# Designing a minibinder for a Clostridium HK97 gp10 family phage protein

The target, an HK97 gp10 family phage protein from Clostridium: MIELNNIDELIEGLENSDEDFEEKFEDELSKLAYEFLEKLVERTSIRNGEEVRESWIIGPIVRDEEGWHIQVYNTSKLAKSMEYGYRTTDVSQNITLFVPGNHMMRISLEEFNNDLNSEVVTWLKNFWKGEFDGNL

The starting binder: DPDTLRAFIIVERDGNTVYIYVLAGDGEGNFLAQIENAISKRANVLSSDVFSDDDDSEDRERRERRLRRRLRRYLRRFRRRLRRR

The predicted pose of the binder on its target:
Amino acid sequence: MIELNNIDELIEGLENSDEDFEEKFEDELSKLAYEFLEKLVERTSIRNGEEVRESWIIGPIVRDEEGWHIQVYNTSKLAKSMEYGYRTTDVSQNITLFVPGNHMMRISLEEFNNDLNSEVVTWLKNFWKGEFDGNL
Amino acid sequence: DPDTLRAFIIVERDGNTVYIYVLAGDGEGNFLAQIENAISKRANVLSSDVFSDDDDSEDRERRERRLRRRLRRYLRRFRRRLRRR
Repeated sequence: MIELNNIDELIEGLENSDEDFEEKFEDELSKLAYEFLEKLVERTSIRNGEEVRESWIIGPIVRDEEGWHIQVYNTSKLAKSMEYGYRTTDVSQNITLFVPGNHMMRISLEEFNNDLNSEVVTWLKNFWKGEFDGNL
Repeated sequence: DPDTLRAFIIVERDGNTVYIYVLAGDGEGNFLAQIENAISKRANVLSSDVFSDDDDSEDRERRERRLRRRLRRYLRRFRRRLRRR
């Protein structure tokens, strides 16, 4: 039965597609993380020095039961204060001041989200064309 | 805690659909933002949002609580790996 053989071949192609997807998407995931990092660096203020801007780190790709993930994080203890803003005291005037946040993470996420769909959709369409170039 | 403003870019695959989450926050459990995208072989991206704390919807609040739990899980896993090094 040729139709049964075609079904088995399709199932095998989907399984191979999953393995190839996993290997090739790690490169795409790294690319996404670097693009996000670029936005973070550009938006991180250096008004009070370069420590926070220079402290962004891309972690390793981790594969677990739920899928893959990669972290982008800042090792400076000043990063949270820069993101959210903070209160400080002017001792000479005995007043509390609020320094507004830079929000570099939140704004960069918004910009990243705007780009993400276009890039990932394009990559997946090209990848799926390669995985489904057989006779269906 | 001297670190830990961070974002997780997370990819999960369920058959022909790819889910991409970005969960951002800090080590004190503050939730900063999230992005959810679903991309299917037969359909393009359905929608994406960056969530704020202003959402009144009960369904959004339930989803937000779920995603905060996931962020805490990833933070705990990261802390464990960091201590082993």

All structures and changes in binding described here are computed predictions, not measurements.

## The first strand and its neighbours

The Arg13→Lys + Val18→Phe mutant is predicted to keep the affinity of the starting binder, which remains the best design so far. On the binder's first strand, Arg13 only grazes target Phe21, whereas Lys13 makes a backbone hydrogen bond to target Glu66. On the second strand, Phe18 reaches the target's aromatic Phe21, Phe25 and Trp68, which Val18 does not. However, the pose shifts and binder Ile9 leaves target Ile70, so gains and losses may cancel.

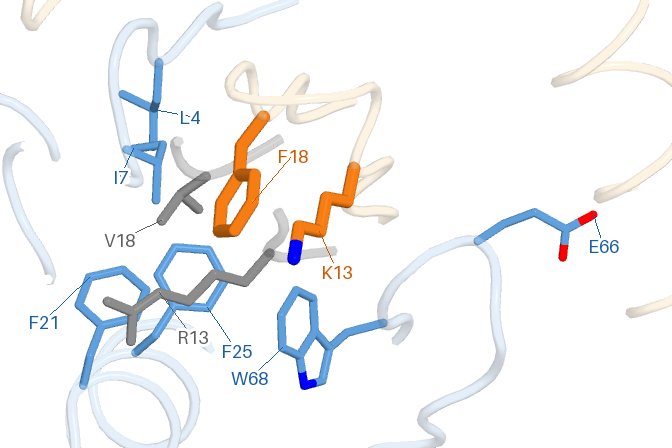
Arg13→Lys + Val18→Phe near target Phe21, Phe25, Glu66 and Trp68, with the old binder laid onto the new pose (old side chains gray, new orange, target residues blue). The close-ups each come from a single predicted structure, whose polar contacts are dashed; the discussion ignores those that don't recur across predictions.

In the model, Phe8→Tyr + Ser40→Val appears to compromise binding. Phe8, on the first strand, lies against target His69 and Gln71, while Tyr8 keeps only Gln71. Position 40 has no steady contact either way. The binder moves and its Leu32 loses target Glu83 and Met105, which may matter more than the local change.

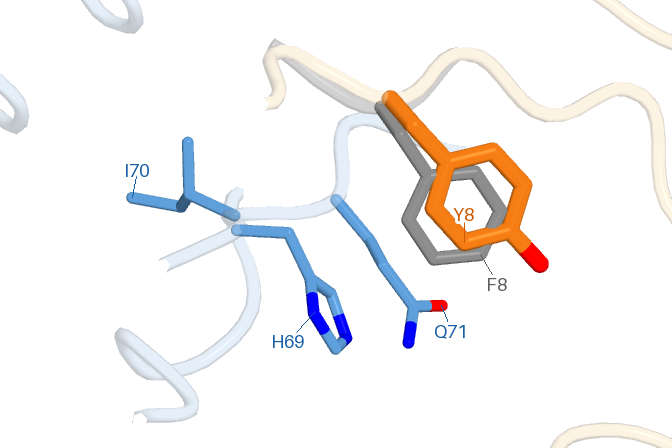
Phe8→Tyr beside target His69, Ile70 and Gln71.

The binder bearing Arg13→Lys + Ala43→Gly is predicted to stick to the target better than the starting design, and both substitutions are carried forward. This time Lys13 rests against target Phe21 and forms a salt bridge with target Asp18, a good use of a long carbon chain with a charged tip. In a loop, Gly43 brushes target Val121 and Lys125, where alanine has no steady contact. Since Lys13 also appears in the neutral first mutant, it cannot take the credit alone.

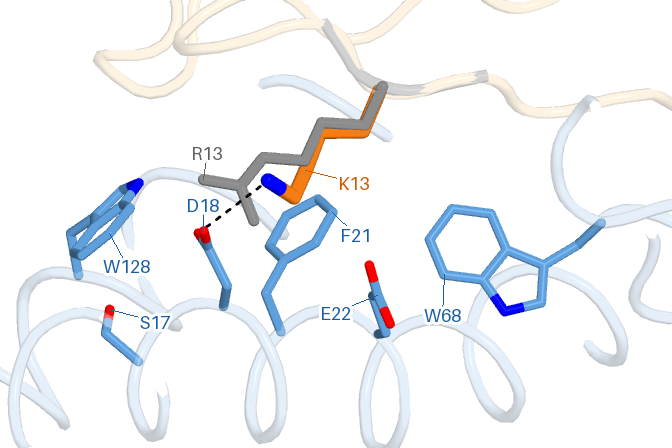
Arg13→Lys with target Asp18, Phe21 and Glu22.

## The sheet face and the patch around target Lys80

The Val22→Asp + Lys41→Asn change seems to hurt predicted binding severely, leaving no reliable model of the complex. In the best design so far, the second strand's Val22 sits against target Leu109 and Phe112, and the loop residue Lys41 lies along target Trp128. Burying a carboxylate among hydrophobic side chains is costly, so Asp22 is a likely cause, though the shorter Asn41 may contribute.

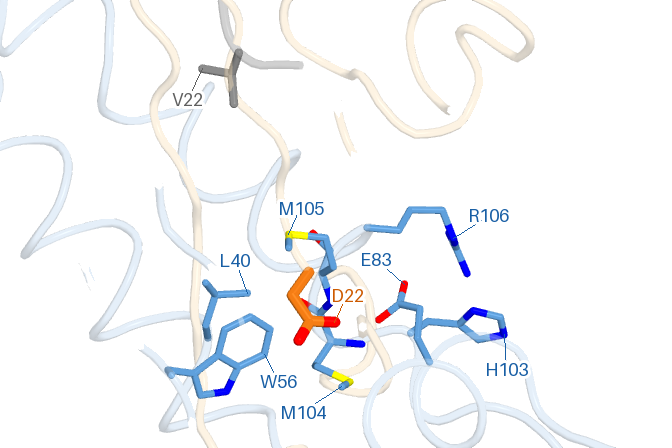
Val22→Asp laid onto the earlier design's pose, near target Trp56, Met104 and Met105.

The Val11→Thr + Val50→Ile mutant is expected to lose affinity. Thr11 keeps the first strand's backbone hydrogen bond to target Trp68 and its contact with target Phe25, but loses valine's packing against Trp68. A hydroxyl in place of a methyl probably suits this aromatic patch less well. On the fourth strand, Ile50 touches target Glu110 instead of Asn113, and the two effects cannot be separated.

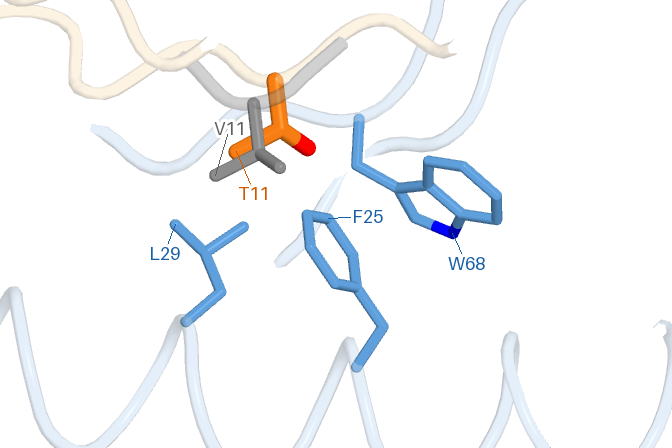
Val11→Thr among target Phe25, Leu29 and Trp68.

By computation, Asp3→Ser + Asp26→Asn appears to compromise binding heavily, and the binder can no longer be placed with confidence. Beforehand, Asp3 near the binder's N terminus skims target Lys80, and Asp26 on the second strand lies against it. Removing both negative charges plausibly weakens attraction to that lysine, although neither is tested alone.

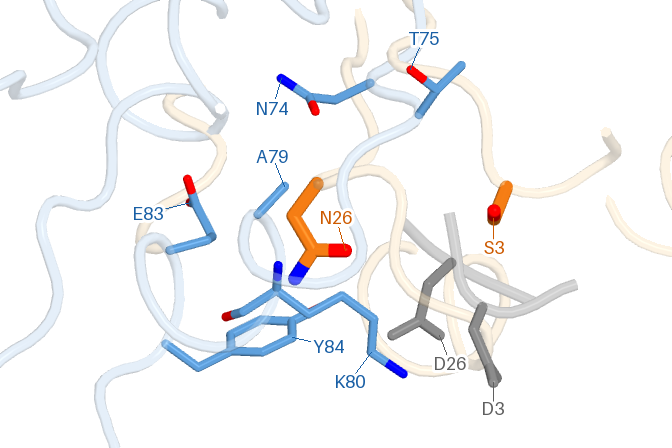
Asp3→Ser + Asp26→Asn laid onto the earlier design's pose, near target Lys80, Glu83 and Tyr84.

The binder bearing Asp26→Trp + Asn37→Gln is predicted to stick about as well as the best design so far, and is not kept. Trp26 touches target Tyr84 as well as Lys80, while Gln37 on the third strand gives up asparagine's hydrogen bonds to target Asn113 and Asn117. In the shifted pose, binder Glu28 also loses its salt bridge with target Lys80. Position 26 therefore need not be acidic, perhaps because a large ring can compensate through packing.

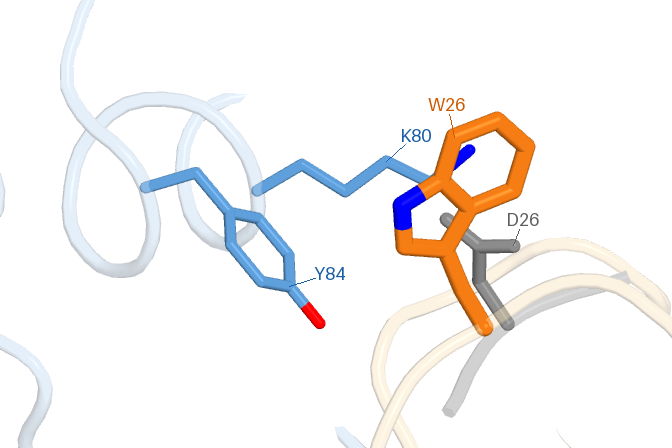
Asp26→Trp against target Lys80 and Tyr84.

The Glu28→Tyr + Ser40→Ile change seems to hurt greatly in the prediction. Tyr28 replaces a loop's salt bridge to target Lys80 with no lasting contact, and Ile40 loses serine's faint touch on target Leu124. The previous mutant tolerates losing that bridge, so the accompanying shift in pose may matter more: binder Ile9, Val11 and Lys13 lose contacts with target Leu29, Trp68 and Asp18, respectively.

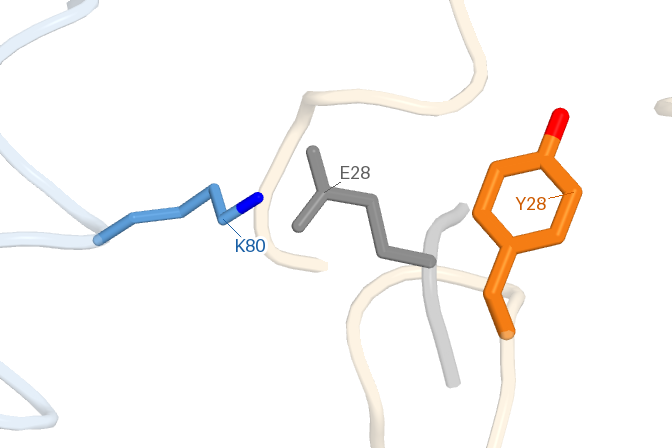
Glu28→Tyr near target Lys80.

The Ala24→Thr mutant is predicted to lose a great deal of affinity. On the second strand, Ala24 meets target Met105, and threonine reaches target Leu109 as well. Yet the pose shifts, parting binder Glu28 from target Lys80 and binder Lys41 from target Trp128. This lone substitution suggests that a branched, polar side chain fits poorly here, even though it touches more of the target.

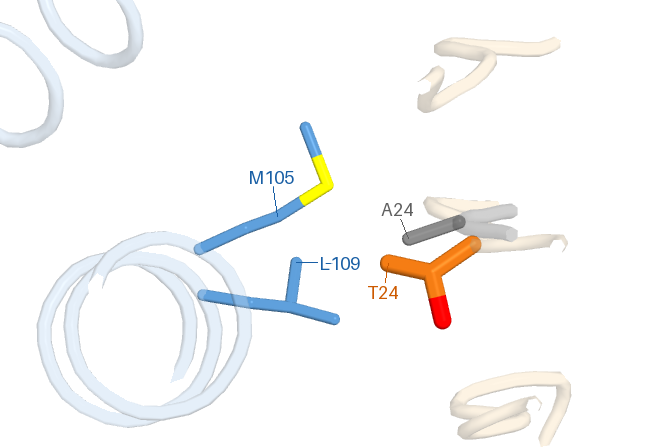
Ala24→Thr beside target Met105 and Leu109.

## The binder's helix and loops

In the model, Arg42→Glu + Tyr74→Gln appears to boost binding, and the pair joins the best design so far. Loop position 42 only grazes target Lys125 in either form, but glutamate may suit that positive neighbour better than arginine. On the helix, Gln74 retains little of tyrosine's contact with target His69, while binder Arg81 gains a contact with target Val62. These small changes do not clearly explain the gain.

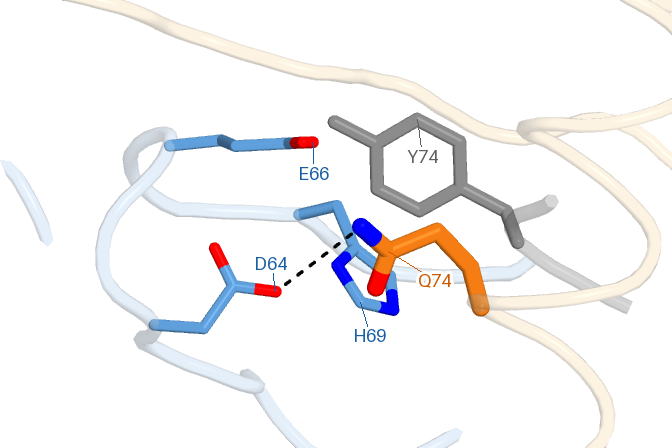
Tyr74→Gln near target Asp64, Glu66 and His69.

The binder bearing Asn37→His + Lys41→Phe is predicted to stick less well than the best design so far. His37 preserves the hydrogen bonds to target Asn113 and Asn117 and adds contact with target Leu116. Phe41 keeps the packing and backbone hydrogen bond with target Trp128 and reaches target Phe21, but cannot form lysine's salt bridge with target Asp18. That loss may contribute, as may binder Ala33 and Ile35 slipping off target Leu109 and Leu116.

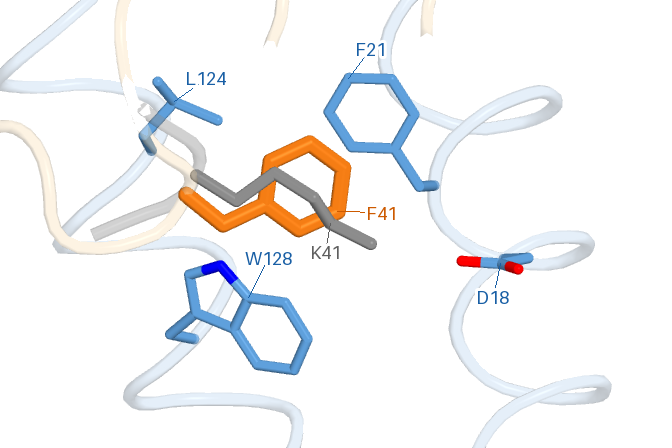
Lys41→Phe among target Asp18, Phe21 and Trp128.

The Phe78→Ile change seems to make no real difference to predicted binding and is not kept. Phe78, on the helix, rests against target Pro60 and Gln71, whereas isoleucine merely brushes target His69. The ring's contacts apparently contribute little.

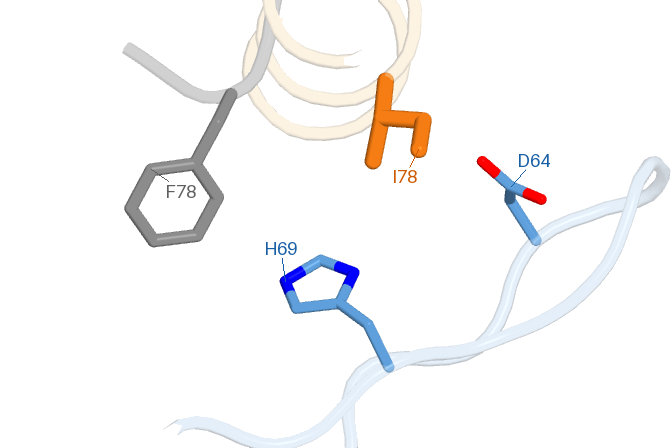
Phe78→Ile near target Asp64 and His69, with the old binder laid onto the new pose.

The Phe31→Pro mutant is expected to gain affinity and becomes the best design so far. Phe31 has no steady target contact, and Pro31 only just reaches target Tyr84, so direct contact hardly accounts for the result. Proline restricts the backbone and may steady the loop leading into the third strand. Elsewhere, binder Val18 and Asp54 gain contacts with target Phe21 and Arg106, respectively.

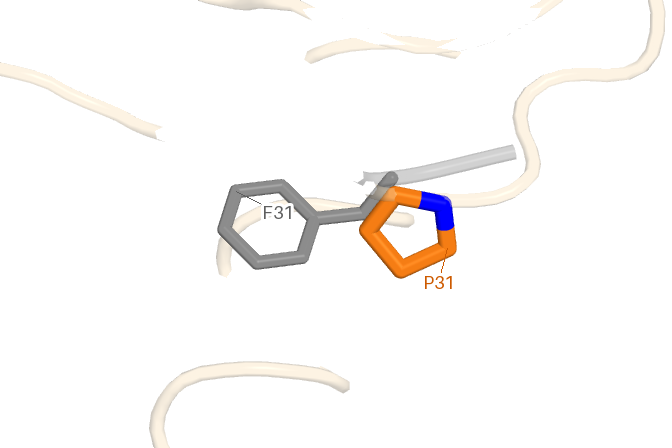
Phe31→Pro, with no target residue close enough to be drawn.

By computation, Lys41→Arg + Arg81→Tyr appears to compromise binding. Arg41 holds on to target Trp128 but, despite its charge, misses the salt bridge to target Asp18. On the helix, Tyr81 exchanges contact with target Val62 for a faint touch on target Gln71. Binder Lys13 also loses a salt bridge it has by now formed with target Glu22, so weaker pairing with this acidic patch is a plausible cause.

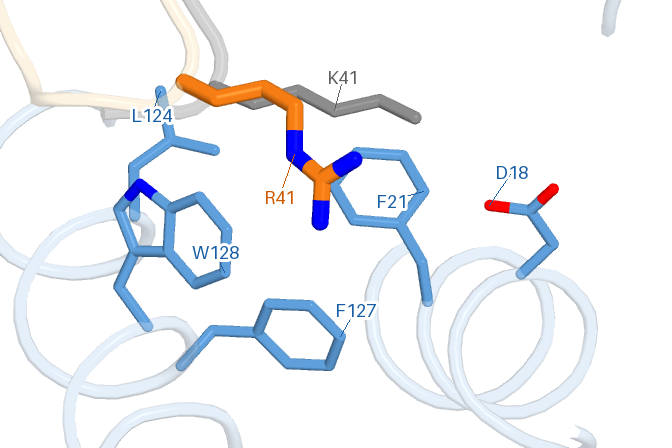
Lys41→Arg near target Asp18, Phe21 and Trp128.

## The two ends of the sheet

The binder bearing Glu12→Lys + Val18→Tyr is predicted to stick less well than the best design so far. Lys12 removes the first strand's like-charge approach to target Glu66, but only skims that residue and target Gly67. Tyr18 touches target Phe21, as valine already does. Meanwhile, binder Lys13 loses its salt bridge with target Asp18 and its packing against target Phe21 and Glu22, which may outweigh the relieved repulsion.

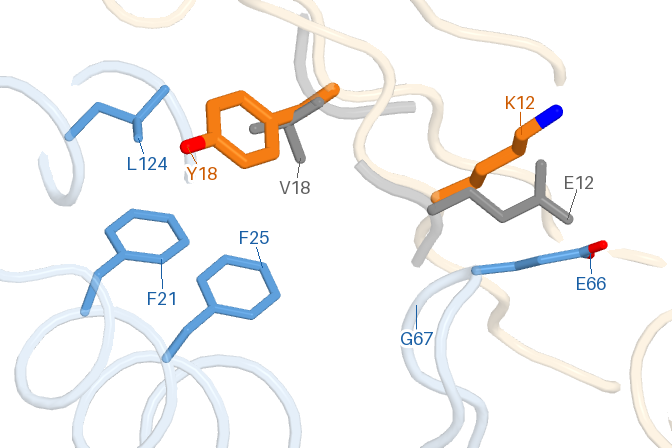
Glu12→Lys + Val18→Tyr near target Phe21, Phe25, Glu66 and Gly67.

The Asp14→Arg + Leu32→Ala change seems to hurt predicted binding badly. On the third strand, Leu32 spans target Glu83, Tyr84 and Met105, while alanine reaches only Met105, probably leaving the site underfilled. Position 14 has no steady contact in either form, but its charge reversal cannot be dismissed, since neighbouring Lys13 loses its salt bridge with target Glu22.

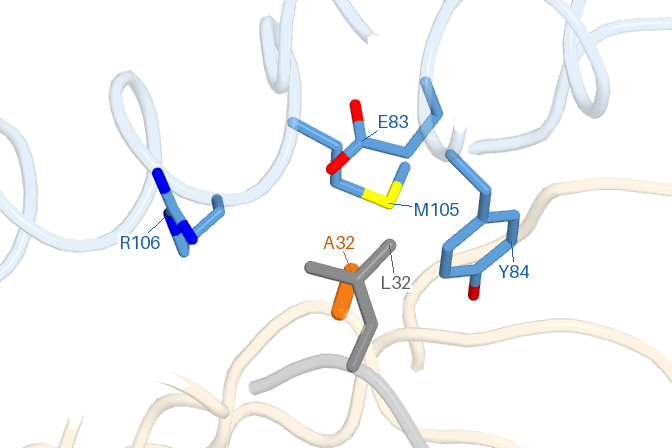
Leu32→Ala facing target Glu83, Tyr84 and Met105.

The Ala24→Leu + Lys41→Arg mutant is predicted to lose much of its affinity. Here Arg41 keeps lysine's interactions with target Asp18 and Trp128. Leu24 extends beyond target Met105 to Arg106, while binder Asp26 and Leu32 lose target Lys80 and Glu83, respectively. Taken with the threonine mutant, this suggests that position 24 has little room to spare, although Arg41 may share the blame.

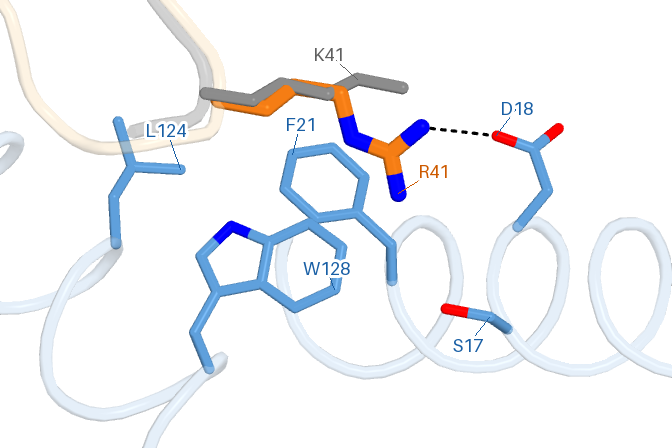
Lys41→Arg beside target Asp18, Phe21 and Trp128.

## The whole interface

The best design overall carries Arg13→Lys + Phe31→Pro + Arg42→Glu + Tyr74→Gln + Ala43→Gly. Its interface is modelled with confidence, and it is predicted to bind far better than the starting binder.

Its sequence: DPDTLRAFIIVEKDGNTVYIYVLAGDGEGNPLAQIENAISKEGNVLSSDVFSDDDDSEDRERRERRLRRRLRRQLRRFRRRLRRR

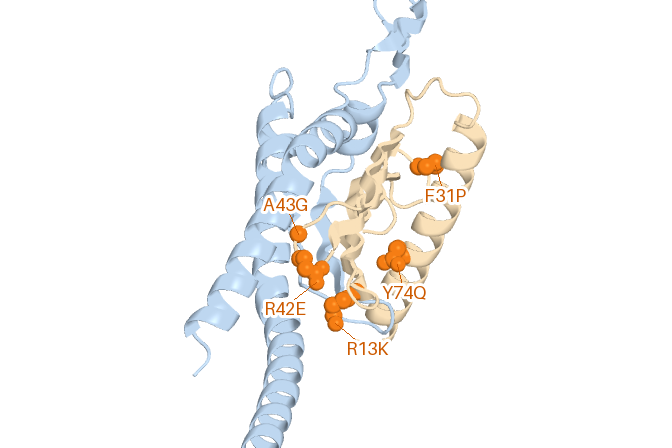
The final complex, with the target pale blue, the binder pale orange and the side chains that differ from the start as orange spheres.

## What this target wants from a binder

The predictions favor a binder that extends the target's sheet. Binder Leu5, Ala7, Ile9 and Val11 make backbone hydrogen bonds with target Asn74, Val72, Ile70 and Trp68, and turn nonpolar side chains toward the target's helices. Binder Ile20, Val22, Ala24, Leu32, Ala33, Ile35 and Ile39 continue that hydrophobic face along the target's surface from Met105 to Leu124. Size appears to matter, with a small side chain favored at position 24 and a leucine-sized one at 32.

At the rim, the predictions favor lysines at binder positions 13 and 41, which pair with target Asp18 while lying against target Phe21 and Trp128, respectively. Binder Asp26 complements target Lys80, though tryptophan seems tolerated, and binder Asn37 hydrogen-bonds to target Asn113 and Asn117. Proline is favored at loop position 31, while the helix's Phe78 seems replaceable.

The predictions argue against polar or charged side chains in the hydrophobic face, extra bulk at position 24, and changes that disturb the rim lysines or leave target Lys80 without a partner. Most of these inferences rest on paired substitutions, so the evidence is firmest for binder positions 24, 31 and 78, each of which is also changed alone.